Swapping side chains on a nanobody against a winged helix-turn-helix regulator

Our target was a winged helix-turn-helix transcriptional regulator from a Caulobacteraceae bacterium.

Target sequence: MTIEIDAVLEALAEPTRREIFERIVARPRRVGELAVELPITRSAVSHHVRVLRDAGLVEDFDGAVQAIVDTLPTVRTYFDRLWLEAALGDTWLAQRRTETRDFGL

Starting nanobody, numbered sequentially along the chain: QVQLVESGGGLVQAGGSLRLSCAASRSVDNFNVMGWYRQAPGKQRELVADIYSRGGTNYADSVKGRFTIARDNAKNTAYLQMNSLKPEDTAVYYCNALLKSRSTFLLWGQGTQVTVSS

Modelled complex:
Amino acid sequence: MTIEIDAVLEALAEPTRREIFERIVARPRRVGELAVELPITRSAVSHHVRVLRDAGLVEDFDGAVQAIVDTLPTVRTYFDRLWLEAALGDTWLAQRRTETRDFGL
Amino acid sequence: QVQLVESGGGLVQAGGSLRLSCAASRSVDNFNVMGWYRQAPGKQRELVADIYSRGGTNYADSVKGRFTIARDNAKNTAYLQMNSLKPEDTAVYYCNALLKSRSTFLLWGQGTQVTVSS
């Protein structure tokens, strides 16, 4: 499996689209359901869902939209490695990471 | 499309050793980072070891001193030597790589089972 991080970050940068994604993560959603809950048009919801789908964040299943299981863990892995890479060259960030481990995170 | 090809998993008795390999399916520029994650049934996928193109390494606390990661940049291949294996090391081991080109790609292998019997 391959994830394009640029596409994911761009898709989640817009607040309304991020809200739509968060609702889909909680459970599968139909576009019409989301349009009732949000202060935007059905066509705007459809556009946001298409952007999420093209980024590999969601997929269609049985007339609803559901999150793709492996995409969020993969995005988490990207940020974990970014943190580790910065920590190898920055003693302040290395110290912060060690303190977080001491709290059990 | 680039794929990661894993090998070296299997069944081993506690105290034994295994060596995992992970290679790119075709020639690419060097991966920025290569490494392994593992997932036991009912648990979250966790980092085991990373190795950077500049040679830096990182290990999970649970494997330090027992596992060693190395890479051959010319072949875009990473190796995980796993010594003093414990039943707690039983998991599916996934190769992972980060490729920075015009875009940033994160790649996963399909996983290889490691089973450590007591």
């Amino acid at each position: 499996m391959t994830i394009e991080i640029d596409a994911v970050l761009e898709a989640l940068a817009e607040p309304t689209r991020r809200e739509i994604f968060e609702r889909i993560v909680a459970r599968p959603r139909r576009v019409g359901e989301l349009a009732v809950e949000l202060p935007i048009t059905r066509s705007a919801v459809s556009h946001h869902v298409r952007v999420l789908r093209d980024a590999g964040l969601v997929e269609d299943f049985d007339g609803a939209v559901q999150a793709i299981v492996d995409t969020l863990p993969t995005v988490r892995t990207y940020f974990d490695r970014l943190w580790l890479e910065a920590a190898l060259g920055d003693t302040w960030l290395a110290q912060r990471r060690t303190e977080t481990r001491d709290f059990g995170l | 499309q680039v794929q990661l090809v894993e090998s070296g998993g299997g069944l081993v008795q506690a105290g034994g050793s295994l060596r995992l390999s992970c290679a790119a399916s075709r020639s690419v520029d060097n991966f920025n980072v290569m490494g392994w994650y593992r997932q036991a049934p009912g648990k979250q996928r966790e980092l085991v070891a990373d190795i950077y193109s500049r040679g830096g390494t990182n290990y999970a606390d649970s494997v330090k001193g027992r596992f060693t990661i190395a890479r051959d940049n010319a072949k875009n291949t990473a190796y995980l030597q796993m010594n003093s294996l414990k039943p707690e090391d039983t998991a599916v081991y996934y190769c992972n790589a980060l490729l920075k080109s015009r875009s940033t790609f994160l790649l996963w292998g399909q996983g290889t089972q490691v089973t450590v019997s007591s």

Every structure and every effect on binding here was a computer's prediction, not a measurement.

We began in the nanobody's CDR3 with L98→Q/T104→I. L98 rested against the target's Y78, while T104 touched target I5 and Y78 and hydrogen-bonded through the backbone with I5 and D6. The pair was predicted to boost binding and became the current lead. Both positions kept their contacts, and the nanobody's L106 also reached target I5. Isoleucine plausibly suited those hydrophobic neighbours better than threonine, though neither swap was tested alone.

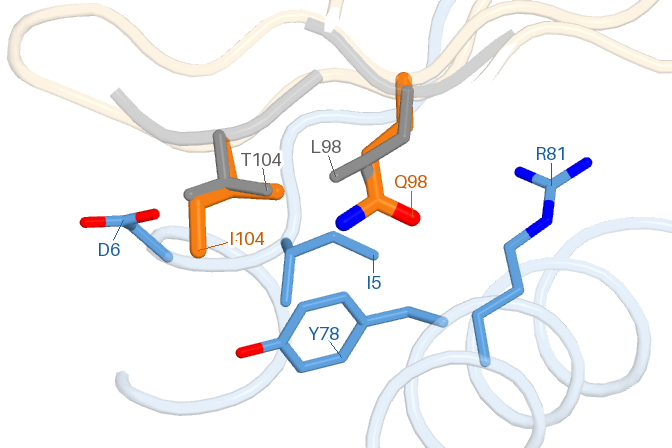
T104→I and L98→Q near target I5, D6, Y78 and R81, with old side chains gray, new ones orange and target residues blue. The close-ups each come from a single predicted structure, whose polar contacts are dashed; the text goes by what most predictions agree on, which may be fewer bonds.

Next came R54→Q/L106→W. R54, in CDR2, only grazed target E85, whereas L106, in CDR3, lay against target I5, T74, T77 and Y78 and paired its backbone with I3. This candidate was a far poorer predicted binder, with no reliable placement on the target. Tryptophan may have fitted the leucine's site badly, but the lost arginine could also have mattered.

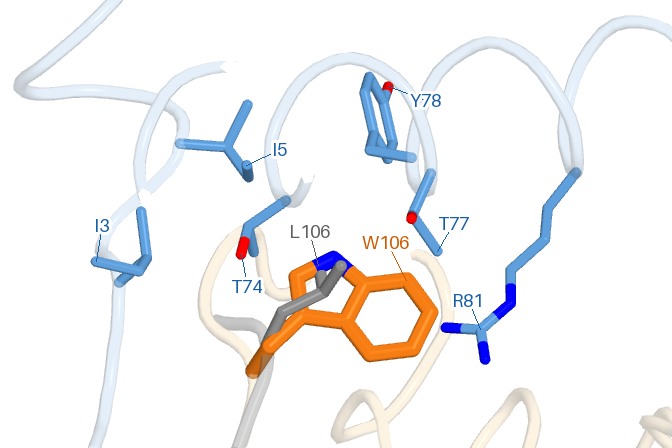
L106→W overlaid on the earlier pose, among target I3, I5, T74, T77 and Y78.

In Y52→D/I104→V, the CDR2 tyrosine had leaned on target L84 and E85, and the isoleucine on I5 and Y78. The combination was predicted to be very damaging, and no convincing complex emerged. Both swaps removed hydrophobic surface, and the aspartate might also have been repelled by target E85.

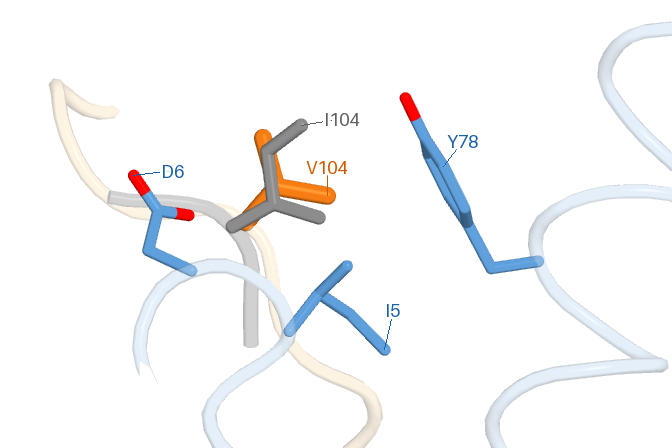
I104→V overlaid on the earlier pose, beside target I5, D6 and Y78.

N58→Y changed a CDR2 asparagine that touched target L84. It was predicted to be advantageous, and this candidate became the current lead. The tyrosine reached both L84 and L88 on the target helix, so its broad ring probably covered those leucines better than a small polar amide could.

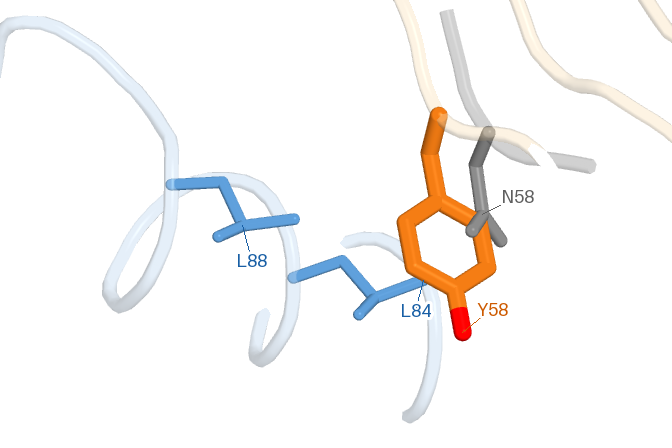
N58→Y beside target L84 and L88.

Then we had D50→E/F105→H. D50, in CDR2, formed a salt bridge with target R81, and F105, in CDR3, lay over T2 and E4 on the target's N-terminal strand. Predicted binding fell sharply, leaving the arrangement uncertain. Glutamate kept the charge but may have been too long, or histidine may have covered the strand less well.

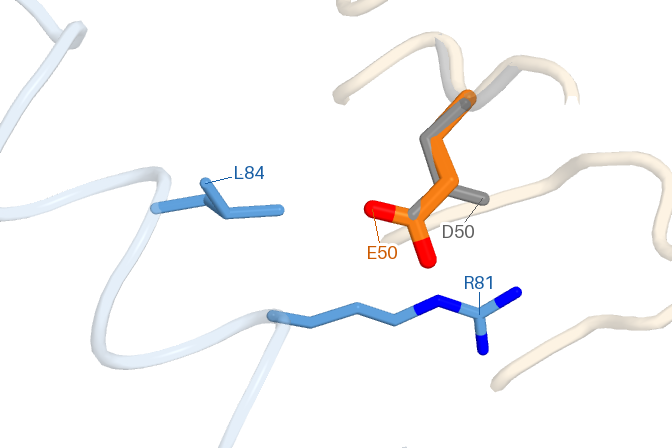
D50→E overlaid on the earlier pose, near target R81 and L84.

K100→R altered a CDR3 lysine that had no lasting contact with the target. The swap was predicted to diminish binding. The arginine found no steady partner either, so the contacts offered no explanation.

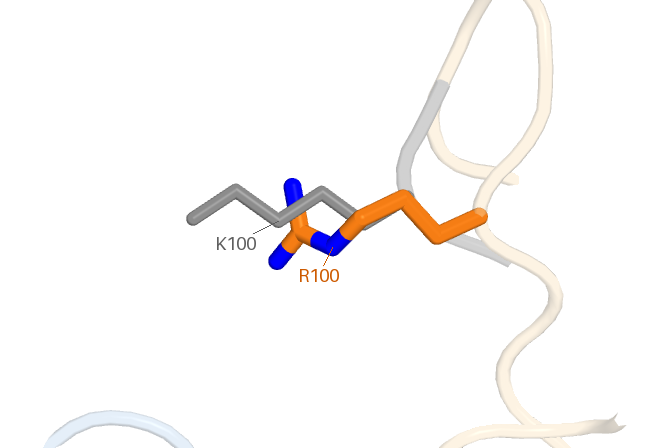
K100→R, with no target residue near enough to draw.

With Q98→Y, we returned to the CDR3 glutamine beside target Y78. This was a much poorer predicted binder, and it could not be positioned with confidence. Since both leucine and glutamine had been accommodated here, the rigid ring was perhaps too bulky.

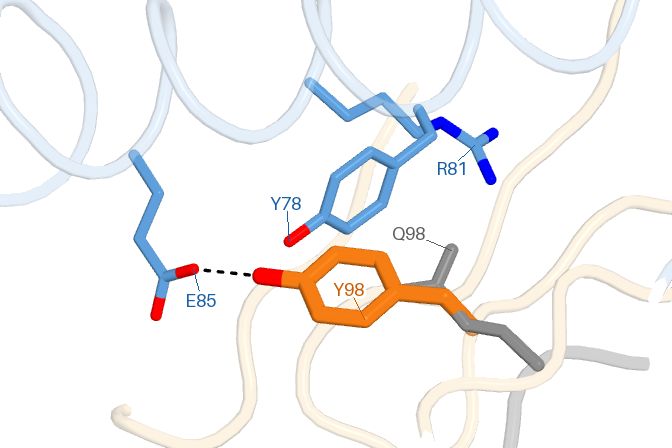
Q98→Y near target Y78, R81 and E85.

I104→L/F105→R changed two CDR3 neighbours, the first touching target I5 and Y78, the second T2 and E4. Together they were predicted to be highly damaging, and no dependable binding mode remained. Beta-branched and aromatic residues generally favor extended strands, so losing one of each may have loosened the backbone pairing with the target.

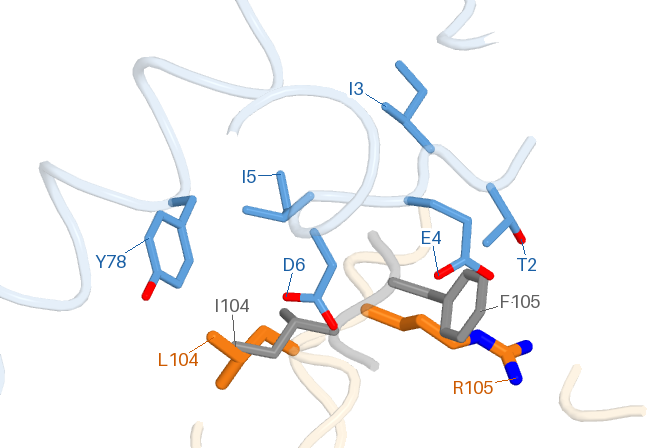
I104→L and F105→R along target residues T2 to D6 and Y78.

The candidate Y58→S/I104→F replaced the ring covering target L84 and L88 and the isoleucine against I5 and Y78. It was predicted to diminish binding greatly, with no trustworthy structure for the complex. Serine presumably left the leucines uncovered, and phenylalanine may have been the wrong shape for the isoleucine's site.

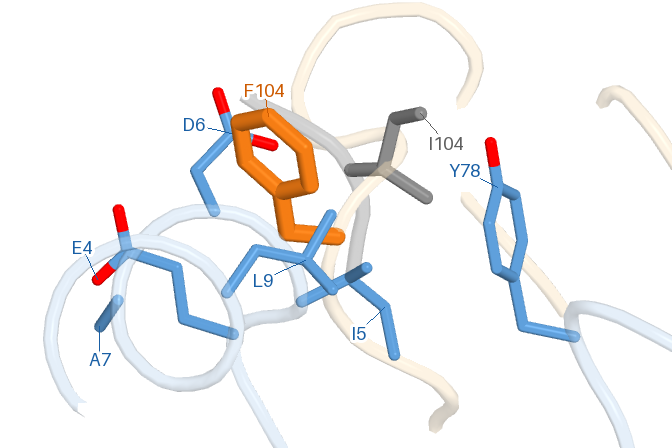
I104→F overlaid on the earlier pose, near target I5, D6 and Y78.

In G35→W/Y58→W, the CDR1 glycine had just brushed target R81, and the tyrosine had lain on L84 and L88. The prediction was for far weaker binding, without a well-defined complex. A tryptophan in place of glycine could have crowded R81, although the larger ring at position 58 could equally have interfered.

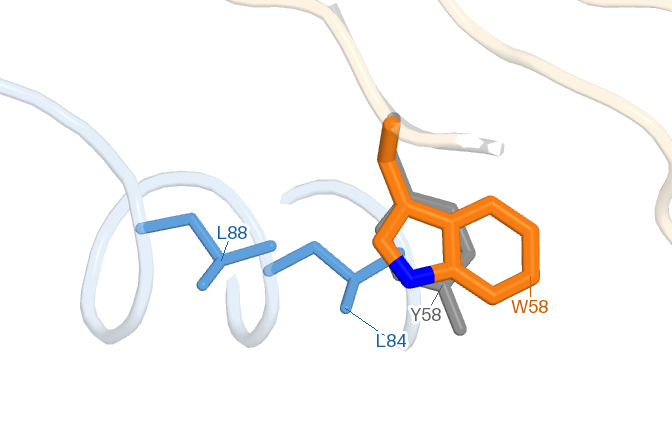
Y58→W overlaid on the earlier pose, beside target L84 and L88.

G35→S/L106→T revisited that glycine near target R81, along with the leucine against I5, T74, T77 and Y78. These swaps were predicted to be severely damaging, and the nanobody's position became unclear. The shorter, more polar threonine probably filled the leucine's site poorly, but the serine's share could not be separated.

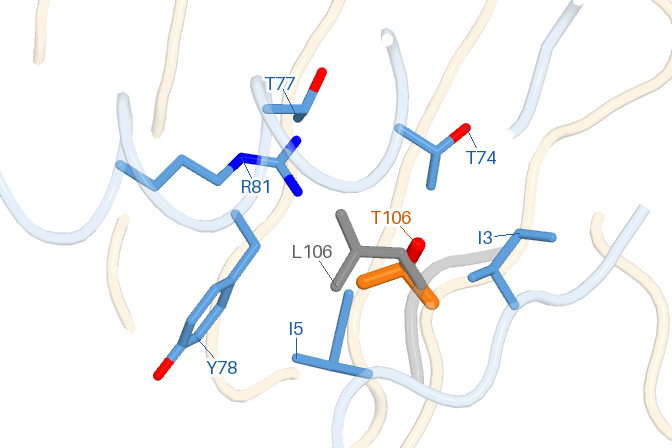
L106→T overlaid on the earlier pose, among target I3, I5, T74, T77 and Y78.

S103→R/F105→Y/L107→V changed alternating positions along CDR3. S103 hydrogen-bonded to target E4 and D6, F105 covered T2 and E4, and L107 touched T2. The result was a better predicted binder, and it took over as the current lead. R103 gave up the serine's hydrogen bonds but formed salt bridges with target E4 and E10, while Y105 and V107 kept their predecessors' contacts. A positive charge on this acidic patch seemed the likeliest explanation, though the three swaps were only tested together.

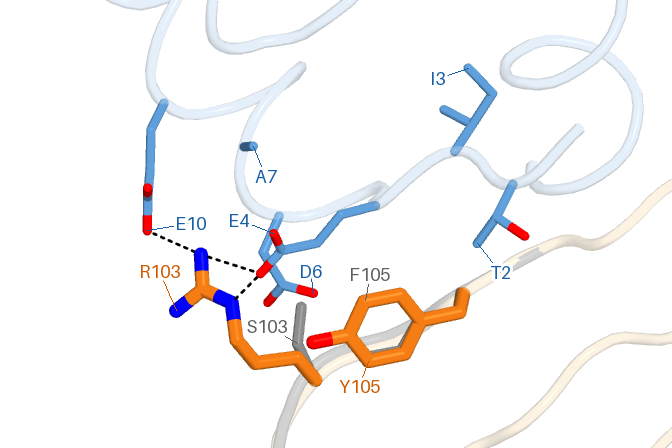
S103→R and F105→Y near target T2, E4, D6 and E10.

L106→F changed only the leucine nestled against target I5, T74, T77 and Y78. It was predicted to diminish binding drastically, and no credible placement was found. Phenylalanine was still hydrophobic, so with the tryptophan and threonine candidates in mind, the site appeared to need leucine's particular size and shape.

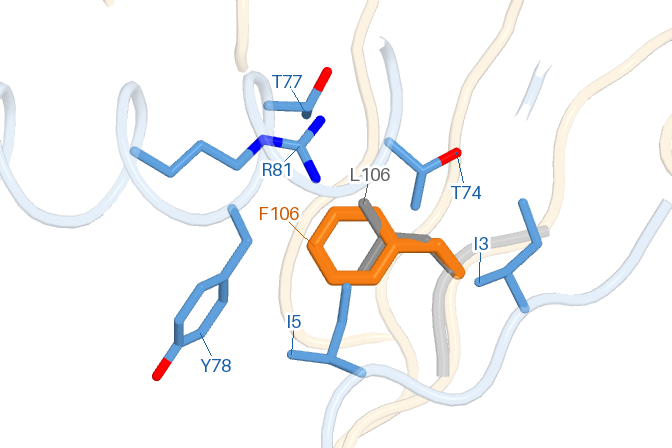
L106→F among target I3, I5, T74, T77 and Y78.

Then came N32→E/G56→T, in CDR1 and CDR2, where neither old residue held a steady target contact. The pair was predicted to be advantageous and was carried into the current lead. E32 still had no regular partner, and T56 merely skimmed target E85. However, the nanobody's Y58 now touched and hydrogen-bonded to E85, and its Q98 hydrogen-bonded to target R81. The benefit may therefore have been indirect, through a small shift in how the loops sat.

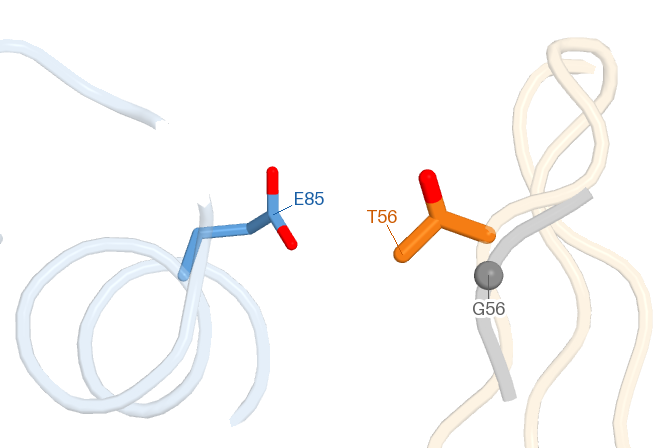
G56→T near target E85.

V33→P/D50→N changed two partners of target R81, the CDR1 valine pressed against it and the aspartate salt-bridged to it. This candidate was a far poorer predicted binder. P33 still touched R81, but N50 hardly did. The nanobody's R54 and Y58 also lost their polar links to target E85, although Y52 gained one. Neutralizing the aspartate was a likely cause, with proline's role unresolved.

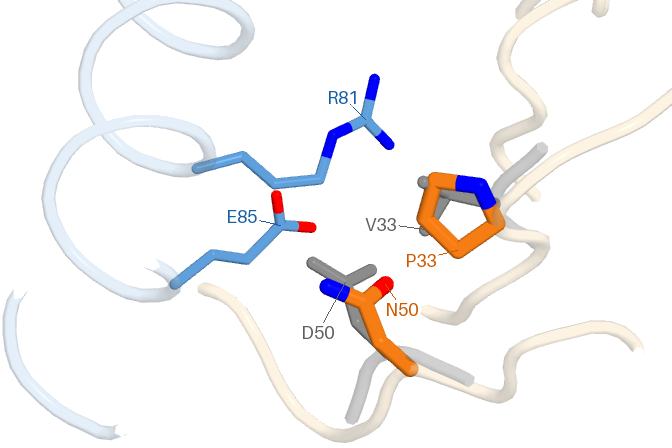
V33→P and D50→N near target R81 and E85.

D50→T replaced that same partner of target R81 on its own. The swap was predicted to be strongly damaging. Threonine touched the arginine but could not form a salt bridge, and the nanobody's Q98 lost hold of R81 too. Considering the glutamate and asparagine candidates as well, this position seemed to need both a negative charge and a short reach.

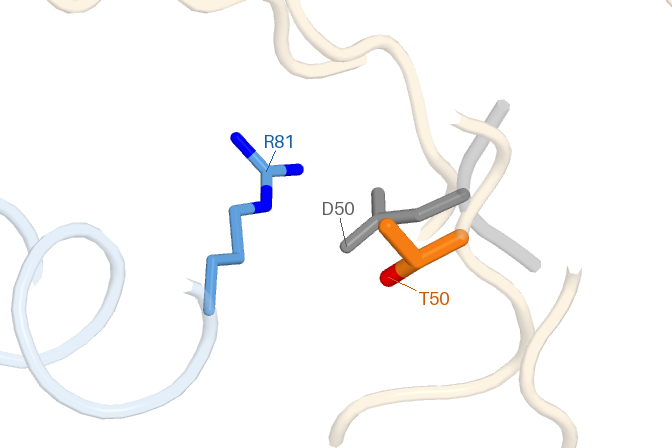
D50→T beside target R81.

In R54→S/Q98→R, the old arginine had by now formed a salt bridge with target E85, and the glutamine hydrogen-bonded to R81. Binding was predicted to drop steeply, and no clear complex was obtained. The serine gave up a charge pair, while the new arginine would have put a positive charge beside target R81. Either could have been responsible.

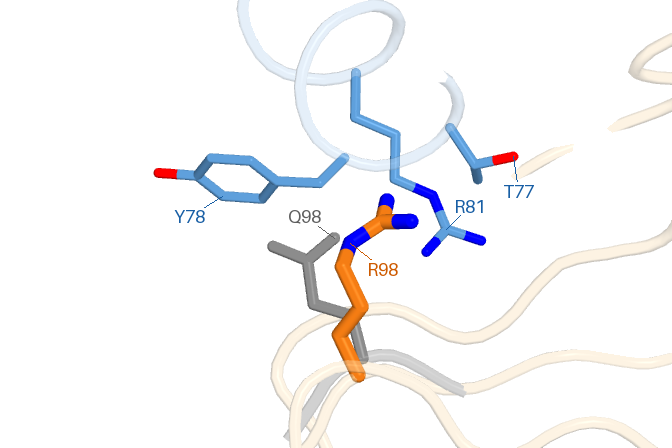
Q98→R overlaid on the earlier pose, near target T77, Y78 and R81.

N96→T changed a CDR3 asparagine hydrogen-bonded to target R81. It made a poorer predicted binder. Threonine kept a hydrogen bond to the same arginine, so the contacts did not account for the difference.

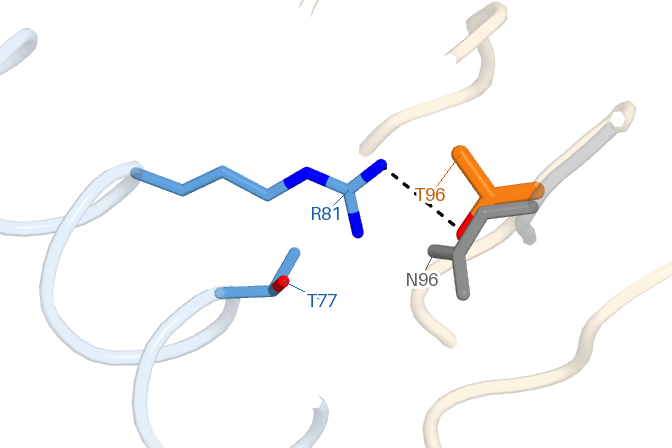
N96→T near target T77 and R81.

The best design overall was thus the one that gained N32→E/G56→T, on top of L98→Q/T104→I, N58→Y and S103→R/F105→Y/L107→V. It was a far better predicted binder than the starting nanobody, with a confidently modelled interface.

Final sequence: QVQLVESGGGLVQAGGSLRLSCAASRSVDNFEVMGWYRQAPGKQRELVADIYSRGTTYYADSVKGRFTIARDNAKNTAYLQMNSLKPEDTAVYYCNAQLKSRRIYLVWGQGTQVTVSS

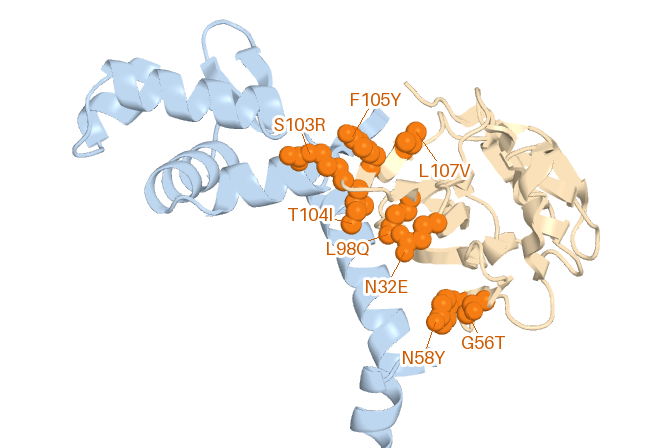
The final complex, with the target pale blue, the nanobody pale orange and side chains that differ from the start as orange spheres.

So what did this target want? The predictions favored a nanobody whose I104, L106 and W108 paired through the backbone with the target's N-terminal residues. On one face, isoleucine at 104 and especially leucine at 106 fitted against target I5 and Y78. On the other, the favored design kept an aromatic ring at 105 and offered an arginine at 103 to target E4 and E10.

Along the target's helix, the predictions favored surrounding R81 with the nanobody's short, acidic D50 and the amides of N96 and Q98. Further on, they favored a tyrosine at 58 over target L84 and L88, with the nanobody's Y52 and R54 meeting target E85. The clearest things to avoid in the nanobody were losing the charge at 50 and introducing an aromatic ring at 98 or 106. Replacements for G35 or I104 also warranted caution, although those were only seen alongside other swaps.